# Sequence variants of a minibinder against dihydrofolate reductase

The target is dihydrofolate reductase from Mycoplasmatota.

Target sequence: MIHAIWAMDINWMIGKDNILPWHYKEDLQYFKQMTKDKTVLMGEATYRSLKSYYKEKPLPFGKMFVANLIDTVYSDAECVTDVISFIKSYTDELWVIGGKIIYNLTLPYVDYLHITHVLNYHEGNVYFTPFKLSTYQLVEKKVLPGLIFATYKK

Starting binder sequence: MAEELAKKSEKQLRKVIKVAQKAKDSKKVKELARELLKIVREFLKVIKADPKLYRKYPEAPLGPKPELVEILAEMLISDN

Modelled complex:
């Protein structure tokens, strides 16, 4: 089963000037809970951002795959130079955790979407690429003040 | 006609956002979202009938794109 997880506001904004939009403690806790010890796939920018946030602490995932067109050695992750070939052949549980380019490449292969809906809108410059979310089945939602954690199935 | 519906949709969206910020009240949020859905669907119908308006509103500074507001309203109304 392939999962993707992200947060976006009403405009589907996911970032501004390469800054993470994570200002909500509840969303950070949700992300950590859902992805703890999971096998993850991320882009290099997302990897660098998480490493910066965690500093000397190990990232709280299980096996880590980092997408990079240049075959690169990471101390705690395996490099993936062809994301499409990788995800088509991957047979175990996988969590795609960003960023925008990786979501774009992997979305056709994702079985479950875990979207945090931030119930407001803000000015930003990184937006999730339009797709027909209405064709997905909402199978679970958890409502908090200003946030909804929604799980959609293909 | 389109401008009036756009302002009505924006106003209703702000009501939904305001209630959703305070506390979990799925009944009141759902009621407001049903009204929002009705307004935004009428707006989408009007702007889709005129291609110049349709292209204009995805880029307009009047708040979120109407297709995204429709999706939000549907999600708020739905039970899981």
């Amino acid at each position: 089963m392939i999962h993707a997880i992200w947060a976006m506001d009403i405009n589907w904004m996911i970032g501004k000037d390469n800054i993470l939009p994570w200002h909500y403690k509840e969303d950070l806790q949700y992300f950590k809970q859902m992805t703890k010890d999971k096998t993850v796939l991320m882009g290099e920018a997302t990897y660098r951002s998480l490493k910066s946030y965690y500093k000397e602490k190990p990232l709280p995932f299980g096996k880590m795959f980092v997408a990079n067109l240049i075959d690169t050695v990471y101390s705690d992750a395996e490099c993936v130079t062809d994301v499409i070939s990788f995800i088509k052949s991957y047979t175990d549980e996988l969590w795609v955790i960003g960023g925008k380019i990786i979501y774009n490449l992997t979305l056709p292969y994702v079985d479950y979407l875990h979207i945090t809906h931030v119930l407001n809108y803000h000015e930003g410059n990184v937006y999730f690429t339009p797709f027909k979310l209405s064709t997905y089945q909402l199978v679970e939602k958890k409502v908090l003040p200003g946030l909804i954690f929604a799980t959609y199935k293909k | 006609m389109a401008e009036e519906l756009a302002k009505k949709s924006e106003k209703q969206l702000r009501k939904v956002i305001k209630v959703a910020q305070k506390a979990k009240d799925s009944k009141k949020v759902k009621e407001l979202a049903r009204e929002l859905l009705k307004i935004v669907r009428e707006f989408l119908k009007v702007i889709k009938a005129d291609p110049k308006l349709y292209r204009k509103y995805p880029e307009a500074p009047l708040g979120p794109k109407p297709e995204l507001v429709e999706i939000l309203a549907e999600m708020l109304i739905s039970d899981n």

All structures and outcomes described here are computational predictions, and none has been tested by experiment.

## Helix 4 and the loop after helix 1

The variant L13F/A23R/L68K underperforms the starting sequence in silico and is set aside. Binder residue 13 moves from target Y121 to I10, and R23, like the alanine before it, only grazes a target loop. In helix 4, K68 still meets target W12 but loses N11. Binder I17 and L72 also lose contacts, suggesting looser hydrophobic packing.

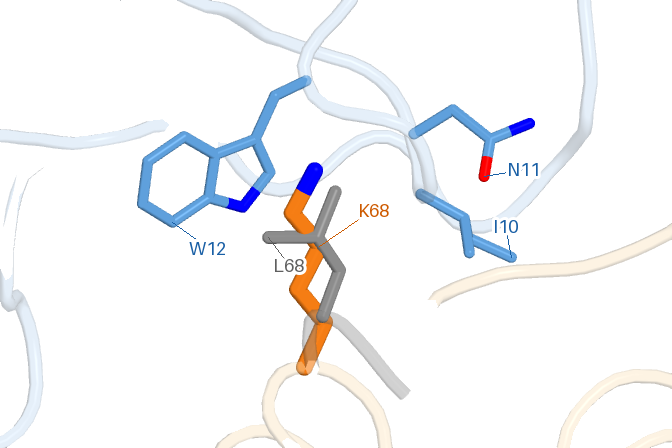
L68K beside target I10, N11 and W12, with the old side chain gray, the new one orange and target residues blue. Each close-up shows one of several predicted models, with close polar atoms joined by dashes; the description keeps to bonds found in a majority of the models.

K24P is expected to give a much stronger binder, and this variant becomes the parent sequence. The lysine has no stable target contact, whereas proline rests against target V143, L144 and P145. Its nonpolar ring probably suits this patch while stiffening the binder loop. The pose also shifts, bringing binder L68 onto target M8 and I10, and binder I71 onto target S134.

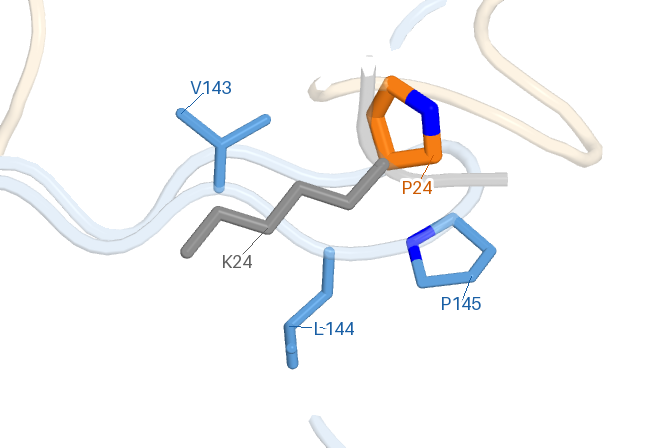
K24P with target V143, L144 and P145.

Predicted binding is weaker for V40A/F43L/L68S, so the parent sequence stays. Binder L68 lies against target M8, I10 and W12, but serine only brushes W12. Positions 40 and 43 in helix 2 have no stable target contact before or after, so any effect of shrinking them may act through the binder's fold.

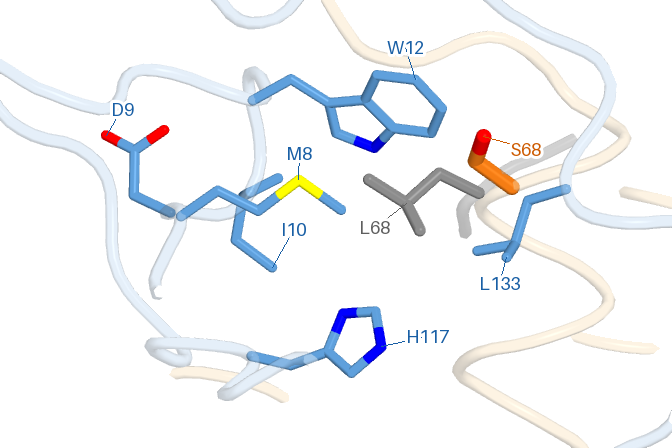
L68S with target M8, I10, W12 and their neighbors.

D25H/L68S/L72I outperforms the parent sequence in silico and replaces it. Where D25 only skims target V143, H25 sits against it and hydrogen-bonds to its backbone. S68 this time hydrogen-bonds to target W12, while I72 keeps the contact with target L119 but not H117. Since L68S appears in variants with opposite outcomes, the accompanying mutations likely matter.

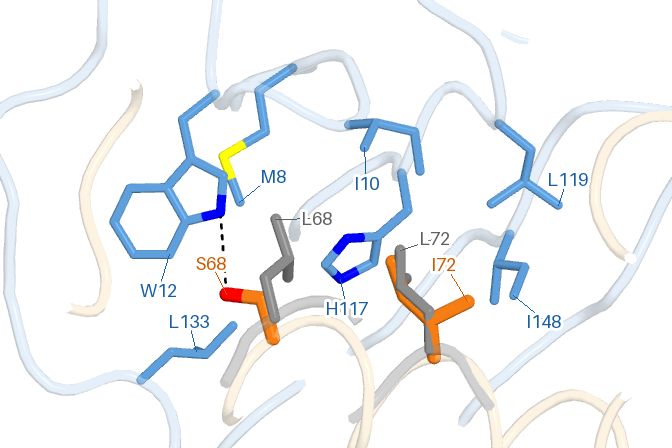
L68S/L72I near target W12, H117 and L119.

## The loop before helix 4 and the contacting helices

R14F/E59I/P61L is predicted to be deleterious and is dropped. F14 meets target Y121 as arginine does. Binder E59 contacts target K132 and hydrogen-bonds to the L133 backbone, a bond that the isoleucine side chain cannot make. L61 gives up most of proline's contact with target Y127 and P130. A less well anchored binder loop is a plausible cause.

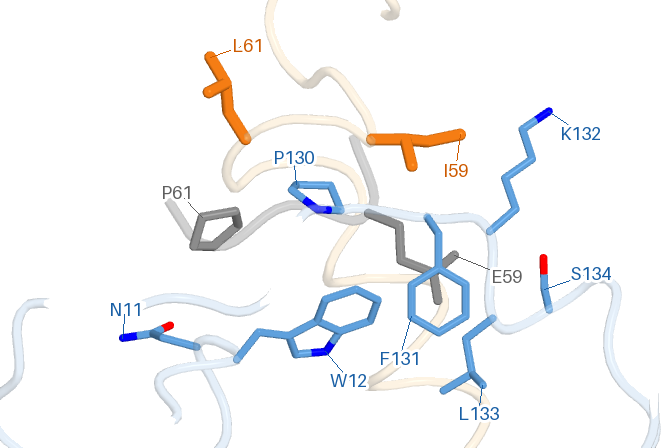
E59I/P61L near target P130, K132 and L133.

With P58S/E67D, predicted binding is stronger, and both mutations are carried forward. Position 58 in helix 3 remains without a stable target contact, and the shorter D67 stays against target S134 but loses the hydrogen bond. Binder K65 and D79 pick up target P130 and V143, respectively, while other contacts lapse. These exchanges do not clearly explain the gain.

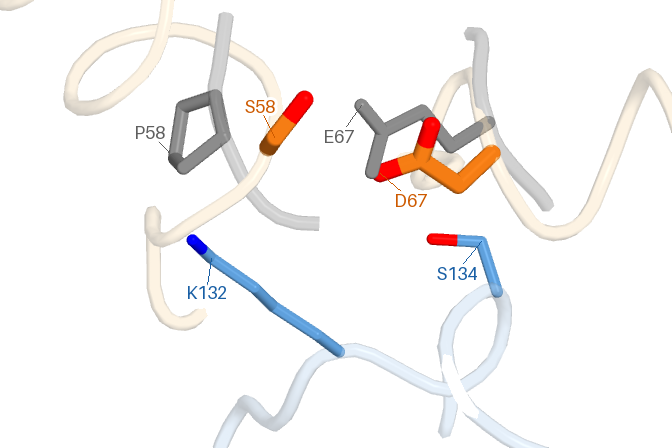
P58S/E67D with target K132 and S134.

I17L/L76M is predicted to be roughly neutral and is not retained. In helix 1, leucine covers the same target I10, L119 and Y121 as isoleucine. The longer M76 reaches target V143 as well as I148, but binder P24 and D79 lose V143, so the changes may offset each other.

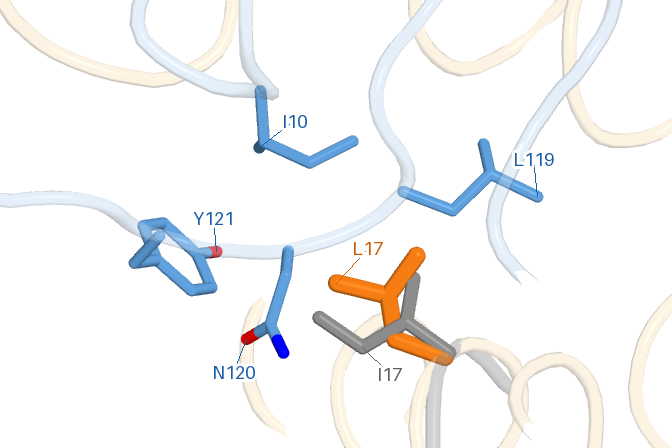
I17L with target I10, L119, N120 and Y121.

K27P/E59Y/L62K is predicted to be beneficial and becomes the parent sequence. Y59 lies against target P130 and F131, nonpolar partners suited to an aromatic ring, where glutamate made only glancing contacts. K62 keeps the contact with target Y127, and neighboring G63 gains a main-chain hydrogen bond with target N11. Position 27 stays off the interface. No single mutation can be credited.

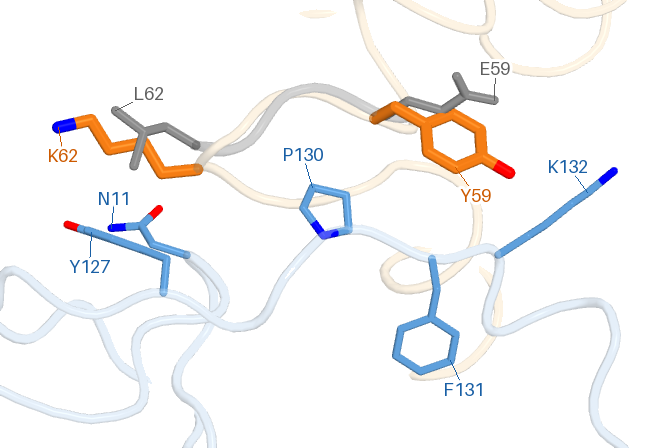
E59Y/L62K near target N11, Y127, P130 and F131.

The single mutation K65S underperforms in silico and is rejected. Lysine spans target W12 and P130, probably using the hydrocarbon part of its long side chain, whereas serine holds neither. Binder I72 also loses target L119. Reach therefore appears to matter at this loop position.

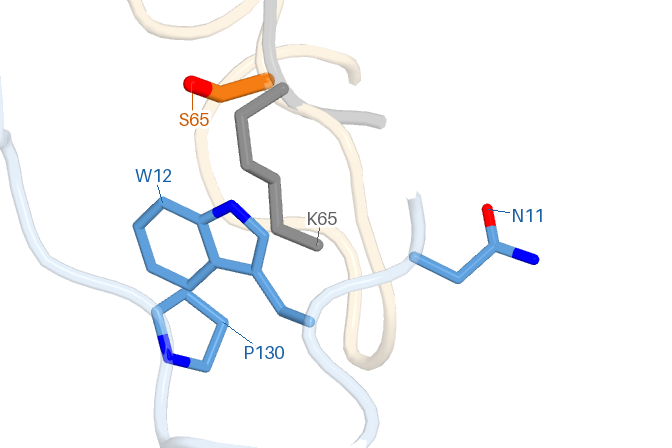
K65S with target N11, W12 and P130.

## Contacts with the target's strands and flanking loops

R14M/P24M/K62I is expected to be a weaker binder, leaving the parent sequence in place. M14 retains target Y121, M24 adds target L119 to proline's partners, and I62 meets target N11 as well as Y127. The contacts do not account for the decline, which might reflect the loss of proline's rigidity or of two surface charges.

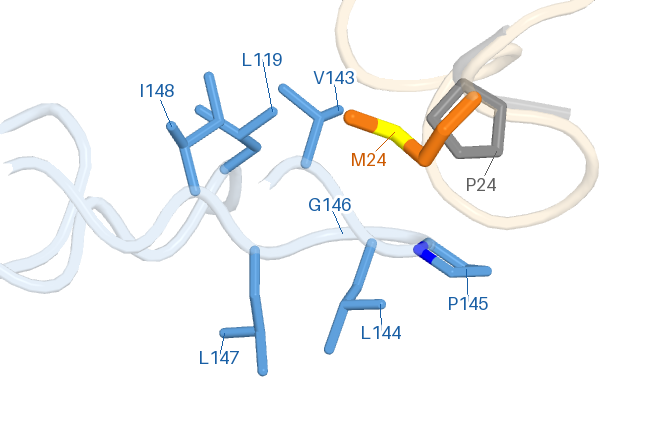
P24M near target L119, V143, L144 and P145.

For E10K/P24T/M75Q, predicted binding is also weaker, and the variant is discarded. K10 loses a marginal contact with target Y121. T24 trades part of proline's packing for hydrogen bonds to the target backbone at L144 and G146, while binder H25 loses its own hydrogen bond. Q75 hydrogen-bonds to target Y152 but leaves A150. The new polar contacts may not repay the cost of shedding water on these largely nonpolar surfaces.

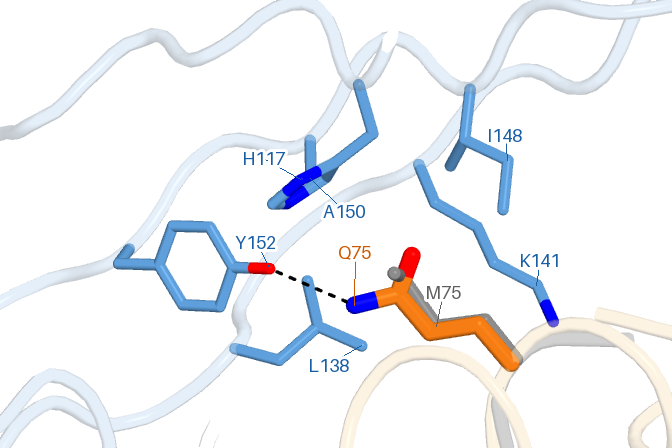
M75Q near target L138, K141, I148, A150 and Y152.

Y59E/K62R performs about as well as the parent sequence in silico and is not adopted. E59 gives up tyrosine's close contact with target P130 and F131, and R62 remains on target Y127. New hydrogen bonds from binder D67 and S68 to target S134 and W12 may compensate, or the tyrosine may simply contribute little.

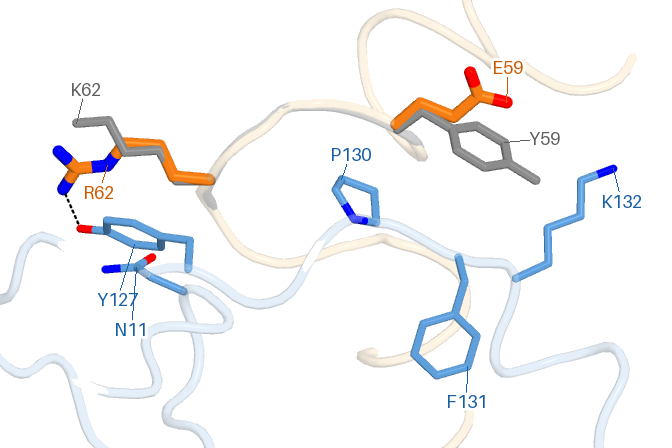
Y59E/K62R near target Y127, P130 and F131.

A60W/I72N is predicted to be strongly deleterious and is dropped. Despite its size, W60 only grazes target P130, as alanine does. Binder I72 sits against target H117 and L119, whereas asparagine makes only faint contacts there. A polar amide in this mostly hydrophobic site is a likely cause, although the tryptophan may contribute.

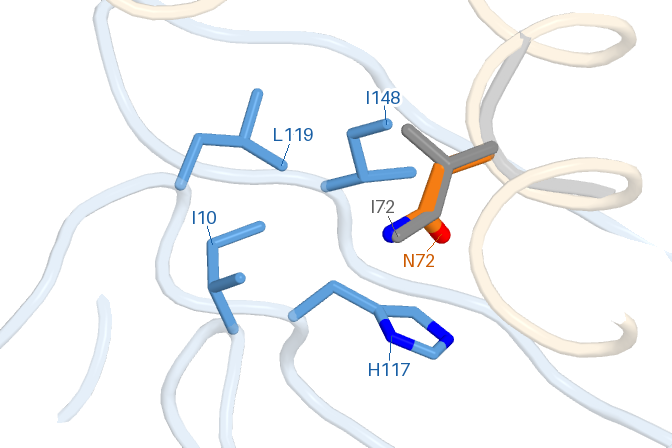
I72N with target I10, H117, L119 and I148.

A20M/K65R/I72Y underperforms by a wide margin in silico and is likewise rejected. M20 keeps the main-chain hydrogen bond to target G146 and adds L119 and I148, while R65 moves from target W12 and P130 to N11. Y72 hydrogen-bonds to target H117 and the D9 backbone but leaves L119. Binder Q21, P24 and Y54 all lose contacts, suggesting that the added bulk disturbs the surrounding fit.

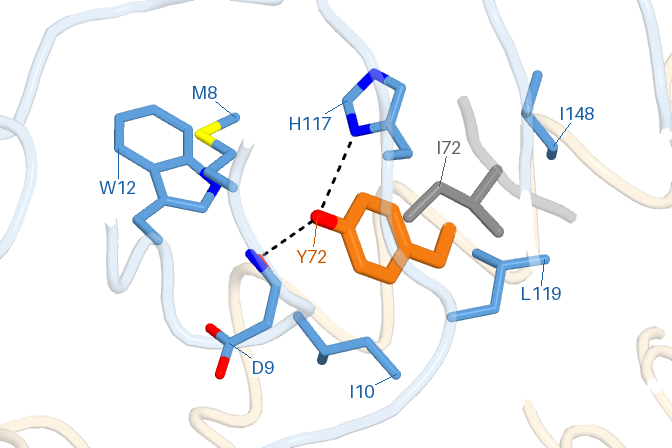
I72Y near target D9, I10, H117 and L119.

## The C-terminal tail and the face of helix 4

N80Y leaves predicted binding essentially unchanged and is not kept. Tyrosine lies against target K141, which asparagine hardly reaches, but binder S78 loses its hydrogen bond to that lysine. One interaction seems to substitute for the other.

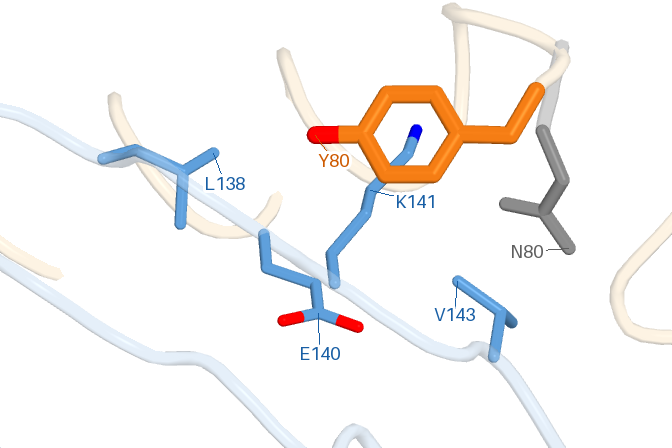
N80Y with target L138, E140, K141 and V143.

Y59M/M75V is expected to bind about as well as the parent sequence, which stands. M59 reproduces tyrosine's contacts with target P130 and F131. The shorter V75 keeps target K141 and I148 but loses L138 and A150. Binder I72 now reaches target I148, and binder D67 hydrogen-bonds to target S134, perhaps making up the difference.

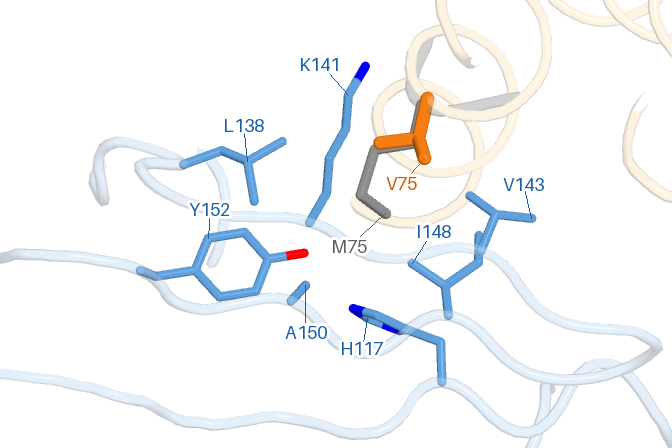
M75V near target L138, K141, I148 and A150.

L13P/D67H/I71V is predicted to be deleterious and is not carried forward. H67 extends from target S134 to W12, K132 and L133, but V71 loses target L133 and S134, keeping only Y152. Position 13 makes little contact either way, though proline may distort helix 1. These likely costs cannot be separated.

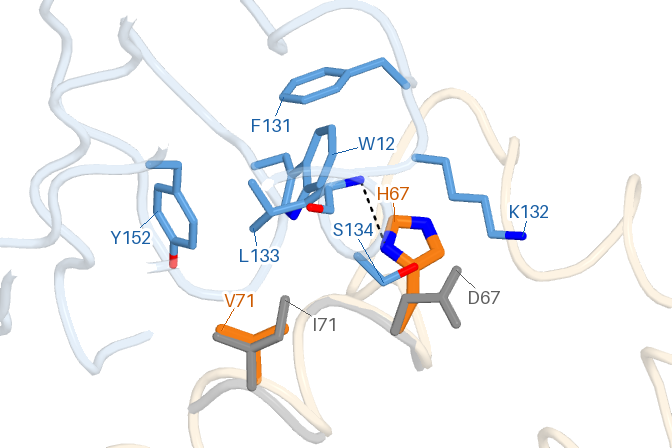
D67H/I71V near target W12, K132, L133, S134 and Y152.

## The interface as a whole

The best design carries K24P/D25H/K27P/P58S/E59Y/L62K/E67D/L68S/L72I. Its interface is modelled with confidence, and its predicted binding is much stronger than that of the starting sequence.

Final binder sequence: MAEELAKKSEKQLRKVIKVAQKAPHSPKVKELARELLKIVREFLKVIKADPKLYRKYSYAPKGPKPDSVEIIAEMLISDN

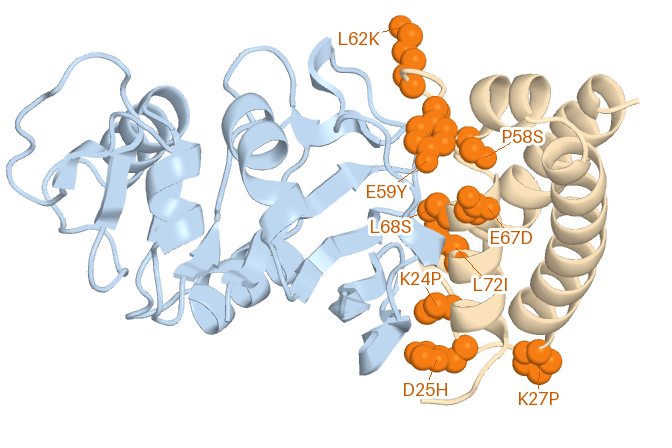
The final complex, with the target pale blue, the binder pale orange and side chains that differ from the start as orange spheres.

The predictions most clearly favor proline at binder position 24, against target V143 to P145, and lysine over serine at 65, across target W12 and P130. Both preferences rest on single mutations. Combined variants point to medium-sized aliphatic side chains at binder 17 and 72 around target L119, isoleucine at 71 beside target L133, and a nonpolar residue at 75 over target I148. Binder A20, Q21, H25 and G63 frame these contacts with hydrogen bonds to the target backbone, while binder positions 59 and 80 appear tolerant.

The predictions disfavor variants that replace binder P24, shorten K65, place asparagine or tyrosine at 72, or put proline into helix 1. Additional contacts do not reliably improve predicted binding, particularly when they displace existing packing.